Substitutions in a nanobody designed against a protein adenylyltransferase

The target is a protein adenylyltransferase from Methanomicrobiales, or possibly one domain of it. Its modelled binding site consists of a helix, the loop leading into it, and a second stretch nearer the C-terminus.

Target sequence: MAGTYKSIREEILEKLDANLPYIQQHFGIESIGIFGSVSRGEDTADSDIDVLISFSAGQATLSNLVNLGDYLEELFGRKVDLVTERALSSYIRQDVMSEVIRV

Starting nanobody (VHH) sequence: QVQLQESGGGLVQAGGSLRLSCAAAGRTESIKAMGWFRQAPGKEREFVGTMRWGSGRTYYADSVKGRFIISRDNAKNTVYLQMNSLKPEDTAVYYCAALVLLPTDDEEKDYWGQGTQVTVSS

Structure prediction before any mutation:
Amino acid sequence: MAGTYKSIREEILEKLDANLPYIQQHFGIESIGIFGSVSRGEDTADSDIDVLISFSAGQATLSNLVNLGDYLEELFGRKVDLVTERALSSYIRQDVMSEVIRV
Amino acid sequence: QVQLQESGGGLVQAGGSLRLSCAAAGRTESIKAMGWFRQAPGKEREFVGTMRWGSGRTYYADSVKGRFIISRDNAKNTVYLQMNSLKPEDTAVYYCAALVLLPTDDEEKDYWGQGTQVTVSS
Repeated sequence: MAGTYKSIREEILEKLDANLPYIQQHFGIESIGIFGSVSRGEDTADSDIDVLISFSAGQATLSNLVNLGDYLEELFGRKVDLVTERALSSYIRQDVMSEVIRV
Repeated sequence: QVQLQESGGGLVQAGGSLRLSCAAAGRTESIKAMGWFRQAPGKEREFVGTMRWGSGRTYYADSVKGRFIISRDNAKNTVYLQMNSLKPEDTAVYYCAALVLLPTDDEEKDYWGQGTQVTVSS
């Protein structure tokens, strides 16, 4: 087991949970969760973190989106793909919703 | 102060392509990012894609990944949205946005264009 990659799923969930009030207040976020390979524990060292968000009413602004992305990348030390719930395509929506882990 | 002017909207058949432009004028040296949002009738405004002005890094909504491409022309302070493989669900008013750092108070401010209609017929 020496030298093998361990999934960052639990670390990411702990960091999100610890920072949730700040995230919601400062970026206008109603809900936030992870999906994709990290949520399934199937991530590799090269995996980006797929993050599903919804904005509170009136809070879908460029400042909130850009600053949240920067914040999360610093928090996780990894690249982040932000996806808004409203922008999910119908083809993947069911799969994403079945695996998303919200904090 | 920054003013944004979108252009390039119109009517296009499904499967077609369209290129939107957004020119920024005014105090453009403080732009941190530019991006695109859209609003379909009866729906809330939704994110389409953004570009960081310094690094050129882009983010896209999942529904447009692989079909839409953001690019820029720094000399003209213009961001573009190349929309390919258009679908009827892409029908919306498309808004350009810019995130600008204000020189006083260390504030950031969003600026919005007036919007340009994109209609995708089946």

Numbering is sequential along each chain and follows no antibody scheme. All structures here are predicted, and every binding outcome is inferred from them rather than measured.

In the starting model, the binder's CDR loops and framework meet target Thr61, Leu62, Ser63, Leu65, Val66 and Asn67. The framework also reaches target Arg86, Ala87, Ser89 and Ile92. Each step makes substitutions in the template, the best binder so far, and is compared with it.

Step 1. Changing glycine 35 to alanine in CDR1 is predicted to impair binding. Gly35 only grazes target Leu62, and the variant has no reliable pose, so there may be little room for even a methyl group. The starting design remains the template.

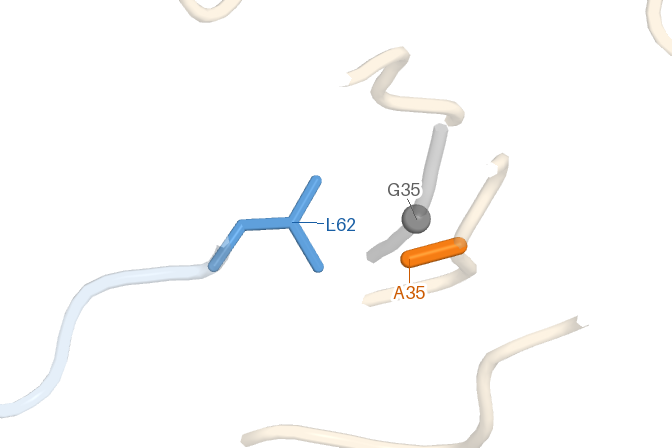
Glycine 35 to alanine near target Leu62, with the old residue gray, the new one orange and the target blue. Here and below, any dashes link polar atoms that lie close in one sampled model; the description keeps to bonds found in a majority of the models.

Step 2. With aspartate 110 to leucine in CDR3, predicted affinity decreases sharply. Asp110 hydrogen-bonds to target Thr61 and Ser63, including the latter's backbone. A leucine side chain cannot make these bonds, which may be why the variant cannot be placed with confidence.

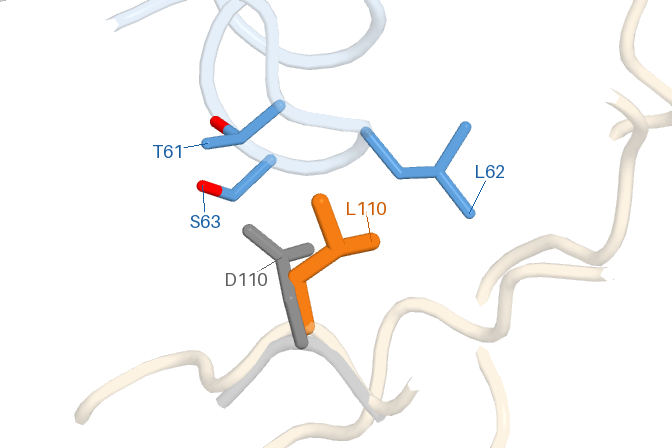
Aspartate 110 to leucine, overlaid on the template's pose, with target Thr61, Leu62 and Ser63.

Step 3. The CDR3 substitution alanine 97 to aspartate is predicted to stabilize the complex. Like alanine, Asp97 rests against target Leu62, but it adds a hydrogen bond to that residue's backbone. Target Leu62 begins a helix, where exposed backbone NH groups would plausibly suit a carboxylate. Elsewhere, binder Asp62 gains contact with target Leu88, while binder Asp110 loses its bond to the target Ser63 side chain. The salt bridges from binder Glu44 and Arg57 to target Arg86 and Glu73 also disappear. This variant becomes the template.

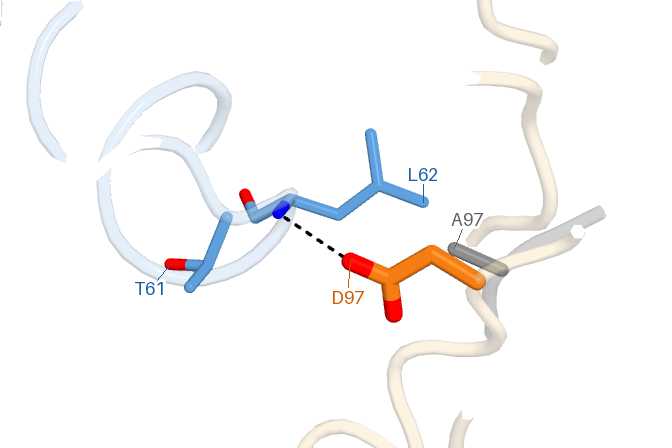
Alanine 97 to aspartate beside target Thr61 and Leu62.

Step 4. Changing glutamate 108 to threonine in CDR3 leaves predicted affinity about the same. Thr108 keeps the hydrogen bond to target Asn67 and adds one to target Ser63, and binder Lys32 gains a salt bridge with target Asp70. These extra polar contacts bring no evident benefit, and the template keeps Glu108.

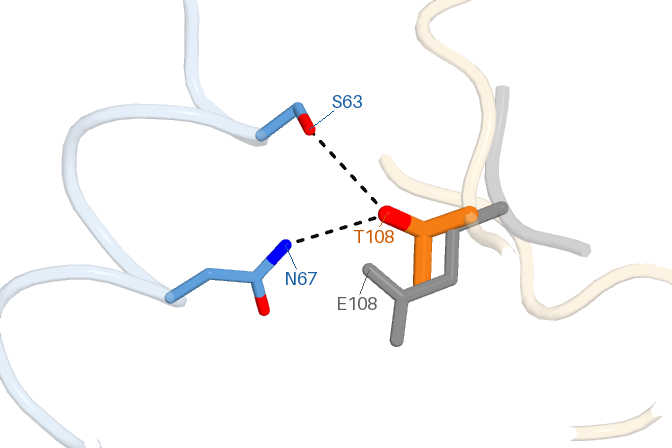
Glutamate 108 to threonine beside target Ser63 and Asn67.

Step 5. For aspartate 97 to asparagine, the predicted effect is strongly negative. Asp97 bonds to the backbone of target Leu62, whereas the variant lacks a dependable pose. Since the two side chains are nearly the same size, the negative charge probably matters.

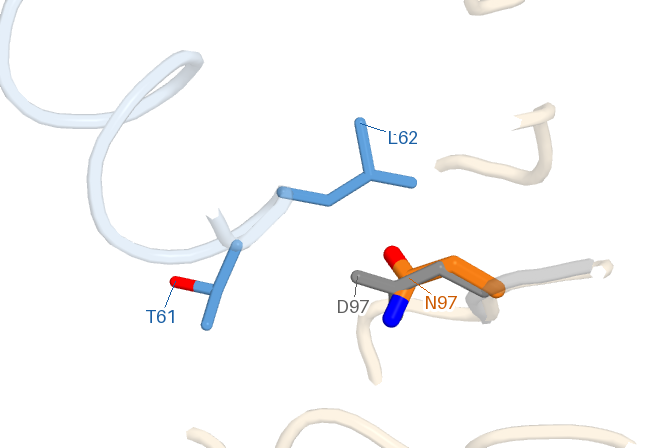
Aspartate 97 to asparagine, overlaid on the template's pose, with target Thr61 and Leu62.

Step 6. Changing aspartate 97 to glutamate is predicted to impair binding severely, and no convincing complex emerges. Glutamate keeps the charge, but its extra methylene may carry the carboxylate past the backbone of target Leu62. Charge alone appears insufficient.

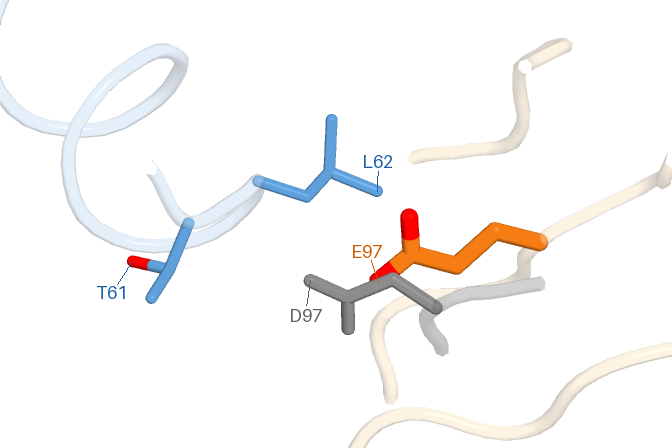
Aspartate 97 to glutamate beside target Thr61 and Leu62.

Step 7. Together, glycine 35 to arginine, arginine 57 to glutamate and leucine 99 to isoleucine are predicted to destabilize the complex greatly. In the template, Arg57 in CDR2 brushes target Glu73, and Leu99 in CDR3 lies against target Leu62, Ser63 and Val66. The variant's pose is uncertain. Crowding at position 35, charge repulsion at 57 and altered branching at 99 are all possible causes.

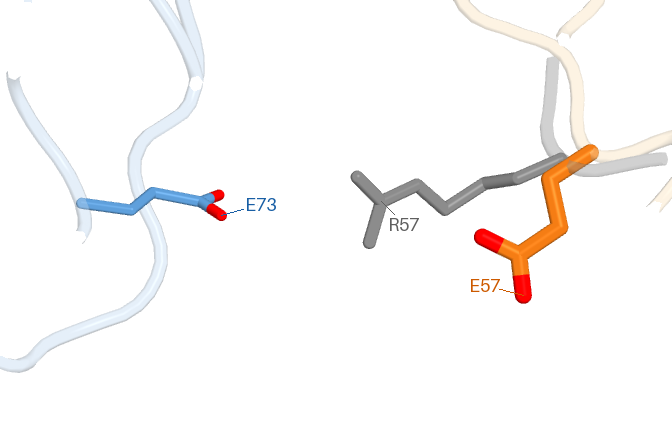
Arginine 57 to glutamate, overlaid on the template's pose, with target Glu73.

Step 8. The variant with aspartate 110 to asparagine is expected to be a much weaker binder. In this template, Asp110 hydrogen-bonds to the backbone of target Leu62 and Ser63. The neutral amide gives no reliable pose, suggesting that the start of the helix favors a charged acceptor here too.

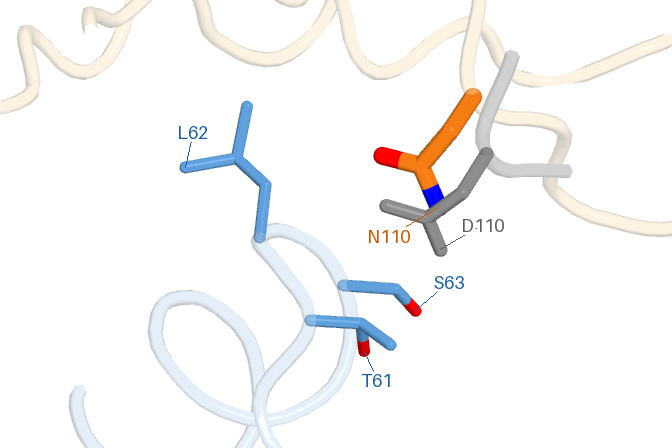
Aspartate 110 to asparagine beside target Thr61, Leu62 and Ser63.

Step 9. With leucine 99 to histidine, predicted affinity decreases steeply. Leu99 covers target Leu62, Ser63 and Val66, and the more polar imidazole may suit this largely hydrophobic patch poorly. The variant's model is too uncertain to show new contacts.

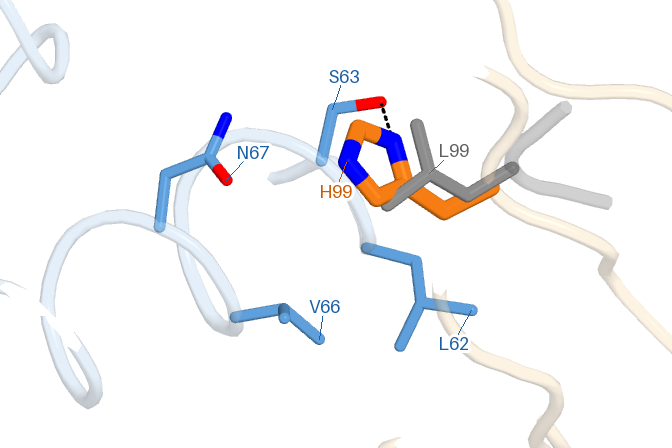
Leucine 99 to histidine among target Leu62, Ser63, Val66 and Asn67.

Step 10. Combining glycine 35 to leucine, leucine 99 to aspartate and aspartate 110 to valine has a strongly negative predicted effect and yields no trustworthy pose. The set adds bulk near target Leu62, puts a charge by target Val66 and removes a partner for the helix backbone. These contributions cannot be separated.

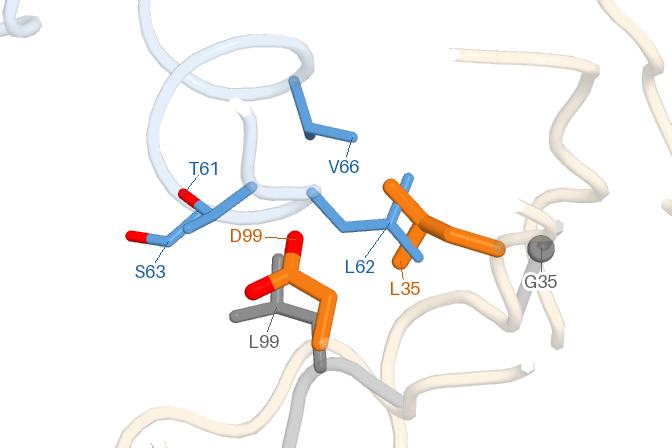
Leucine 99 to aspartate and glycine 35 to leucine, overlaid on the template's pose, with target Thr61, Leu62, Ser63 and Val66.

Step 11. Alanine 33 to tyrosine, arginine 57 to asparagine and aspartate 110 to glutamine are jointly predicted to impair binding severely. Ala33 in CDR1 lightly touches target Leu62 and Val66, as binder Arg57 does target Glu73. The variant cannot be reliably positioned. Losing the binder's Asp110 could suffice, given steps 2 and 8, but the other changes may contribute.

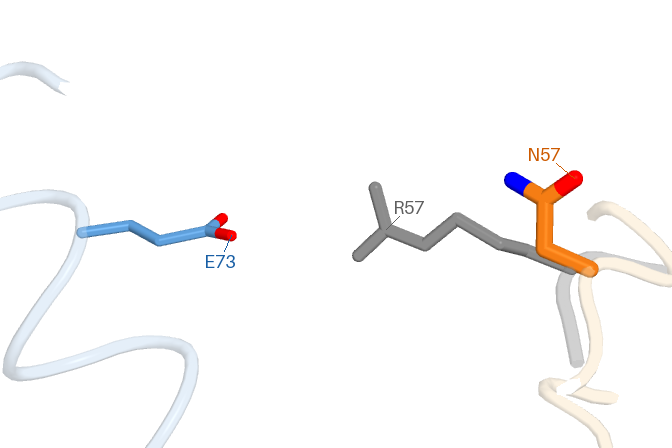
Arginine 57 to asparagine, overlaid on the template's pose, with target Glu73.

Step 12. Changing arginine 52 to threonine in CDR2 is predicted to destabilize the complex markedly. Arg52 lies along target Val66 and forms a salt bridge with target Asp70. Threonine is short and uncharged and probably supplies neither interaction, though its pose is unresolved.

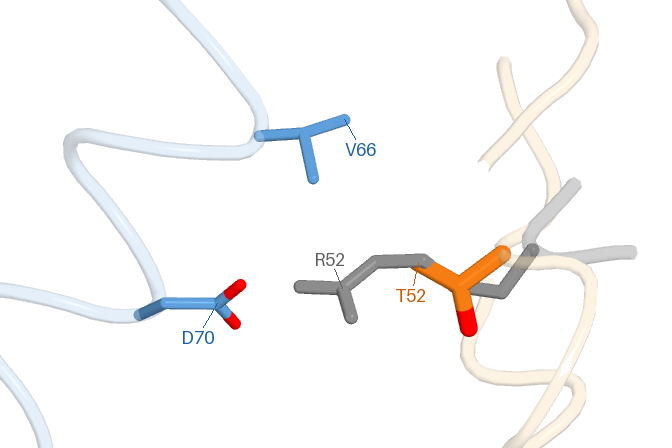
Arginine 52 to threonine near target Val66 and Asp70.

Step 13. With threonine 50 to serine, aspartate 97 to leucine and aspartate 110 to tyrosine, the nanobody is expected to be a far weaker binder. Thr50 in CDR2 contacts target Leu62, and both aspartates bond to that residue's backbone. Removing the carboxylates is a likely reason that no credible pose results, although no substitution is isolated here.

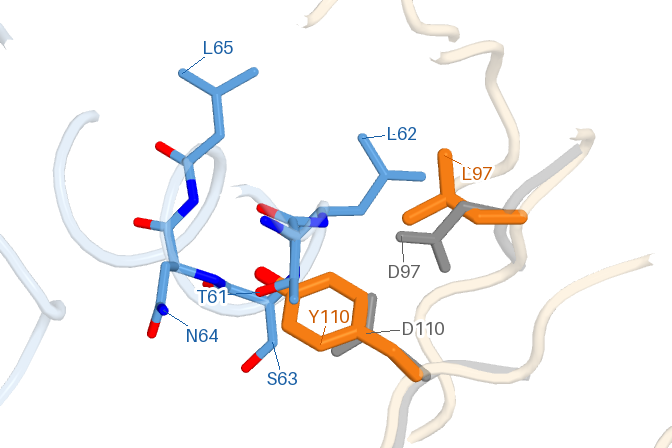
Aspartate 110 to tyrosine and aspartate 97 to leucine, overlaid on the template's pose, with target Thr61 through Leu65.

Step 14. For aspartate 97 to valine, predicted affinity decreases greatly. Val97 still sits against target Leu62 but makes no hydrogen bond. Binder Arg45 and Ser63 also lose hydrogen bonds to the backbone of target Ala60 and Ala87, respectively. The salt bridges to target Arg86 and Glu73 return, but apparently do not compensate.

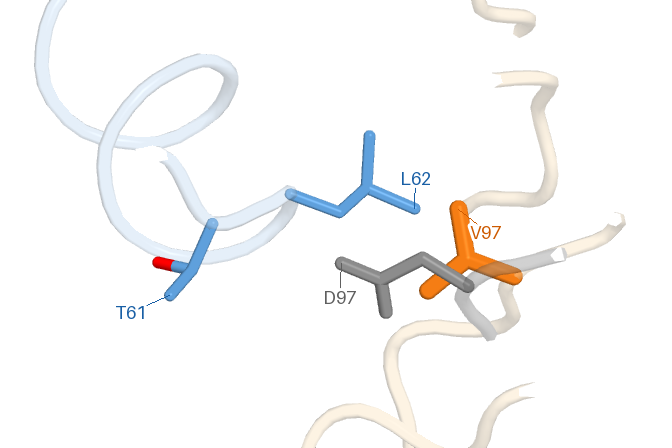
Aspartate 97 to valine beside target Thr61 and Leu62.

Step 15. Changing tyrosine 59 to proline in CDR2 is predicted to improve binding. Neither residue touches the target consistently, and the contacts do not clearly explain the gain, although binder Arg57 recovers its salt bridge with target Glu73. Proline may act by restricting the local backbone. Pro59 joins Asp97 in the template.

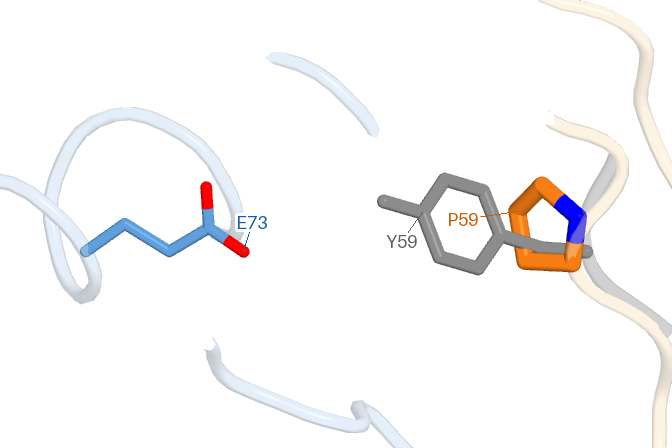
Tyrosine 59 to proline, shown with target Glu73.

Step 16. For threonine 50 to methionine, arginine 52 to methionine and leucine 99 to tyrosine together, the predicted effect is positive. Where Thr50 meets only target Leu62, Met50 also reaches target Leu65 and Val66. Tyr99 keeps leucine's contacts and adds a hydrogen bond to target Asn67. Met52 merely skims target Val66 and gives up the salt bridge to target Asp70. Elsewhere, binder Phe47 gains contact with target Leu62 and binder Asp110 with target Thr61, while the bridge to target Glu73 and the packing against target Leu88 are lost. Broader hydrophobic coverage may outweigh these losses, but the gain belongs to the set, and all three substitutions enter the template.

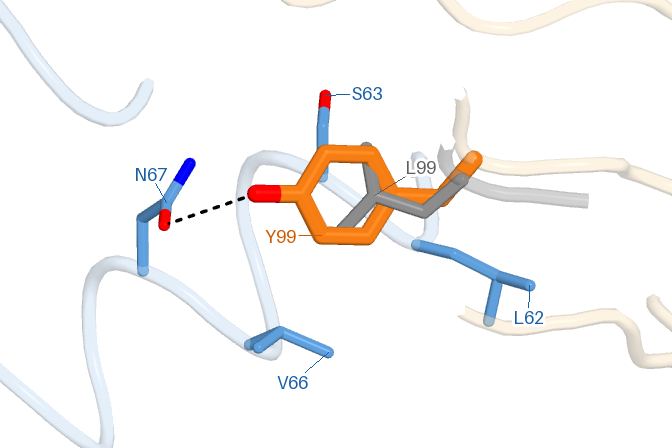
Leucine 99 to tyrosine among target Leu62, Ser63, Val66 and Asn67.

Step 17. Changing aspartate 97 to leucine is predicted to destabilize the complex severely, leaving no dependable pose. Leucine cannot accept a hydrogen bond from the backbone of target Leu62, an interaction that seems to remain important despite the broader packing nearby.

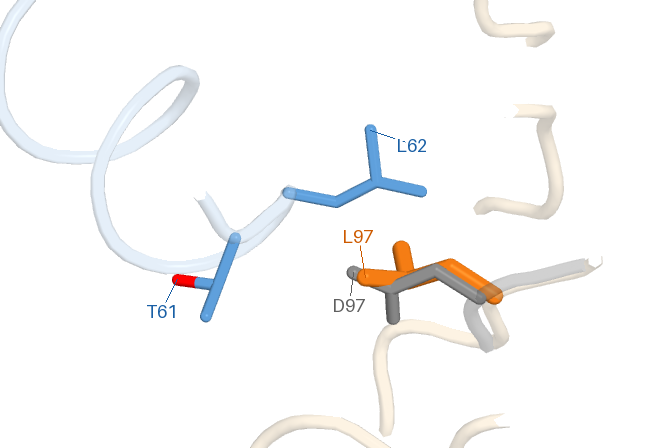
Aspartate 97 to leucine, overlaid on the template's pose, with target Thr61 and Leu62.

Step 18. With glycine 35 to methionine, tyrosine 99 to leucine and glutamate 108 to aspartate, predicted affinity decreases sharply, and the binder's placement is uncertain. Tyr99 and Glu108 both hydrogen-bond to target Asn67, and the changes remove one polar group and shorten the other's reach. Since earlier templates tolerate Leu99, bulk at position 35 is a plausible but unproven cause.

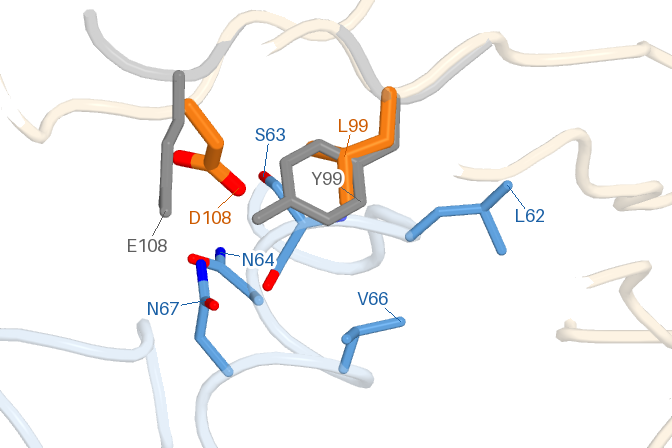
Tyrosine 99 to leucine and glutamate 108 to aspartate, overlaid on the template's pose, with target Leu62, Ser63, Asn64, Val66 and Asn67.

The best design overall comes from step 16. It carries Met50, Met52, Pro59, Asp97 and Tyr99, and is expected to be a much stronger binder than the starting nanobody, with a confidently modelled interface.

Final sequence: QVQLQESGGGLVQAGGSLRLSCAAAGRTESIKAMGWFRQAPGKEREFVGMMMWGSGRTPYADSVKGRFIISRDNAKNTVYLQMNSLKPEDTAVYYCDAYVLLPTDDEEKDYWGQGTQVTVSS

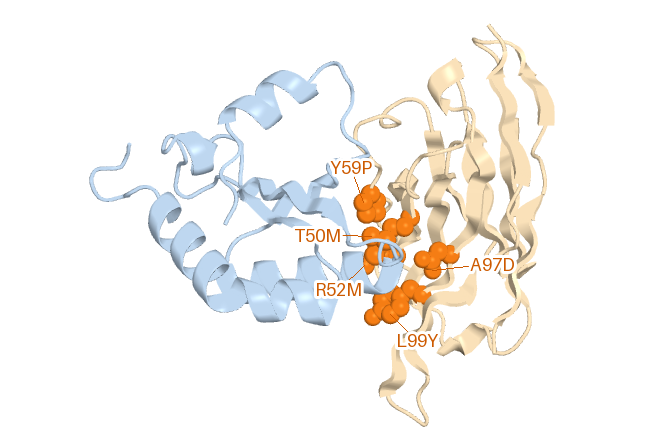
The final complex, with the target pale blue, the binder pale orange and side chains that differ from the start as orange spheres.

Against this target, the predictions favor short, negatively charged side chains at binder positions 97 and 110, facing the helix backbone at target Leu62 and Ser63. Every tested replacement of either aspartate, even by asparagine, greatly lowers predicted affinity.

They also favor covering target Leu62, Leu65 and Val66 with hydrophobic and aromatic side chains. Binder Phe37, Phe47, Met50 and Tyr99 do this, though the last two are supported only in combination with Met52. Around this core, binder Tyr99 and Glu108 offer polar groups to target Asn67, binder Trp112 rests on target Thr61, and binder Asp62 and Ser63 hold target Ser89 and Ala87. Proline is favored at binder position 59 without steady contact.

The predictions argue against enlarging binder Gly35, placing histidine at 99 or changing position 52 alone to threonine. Peripheral salt bridges are a poor guide, because predicted affinity can rise as they vanish and fall as they return.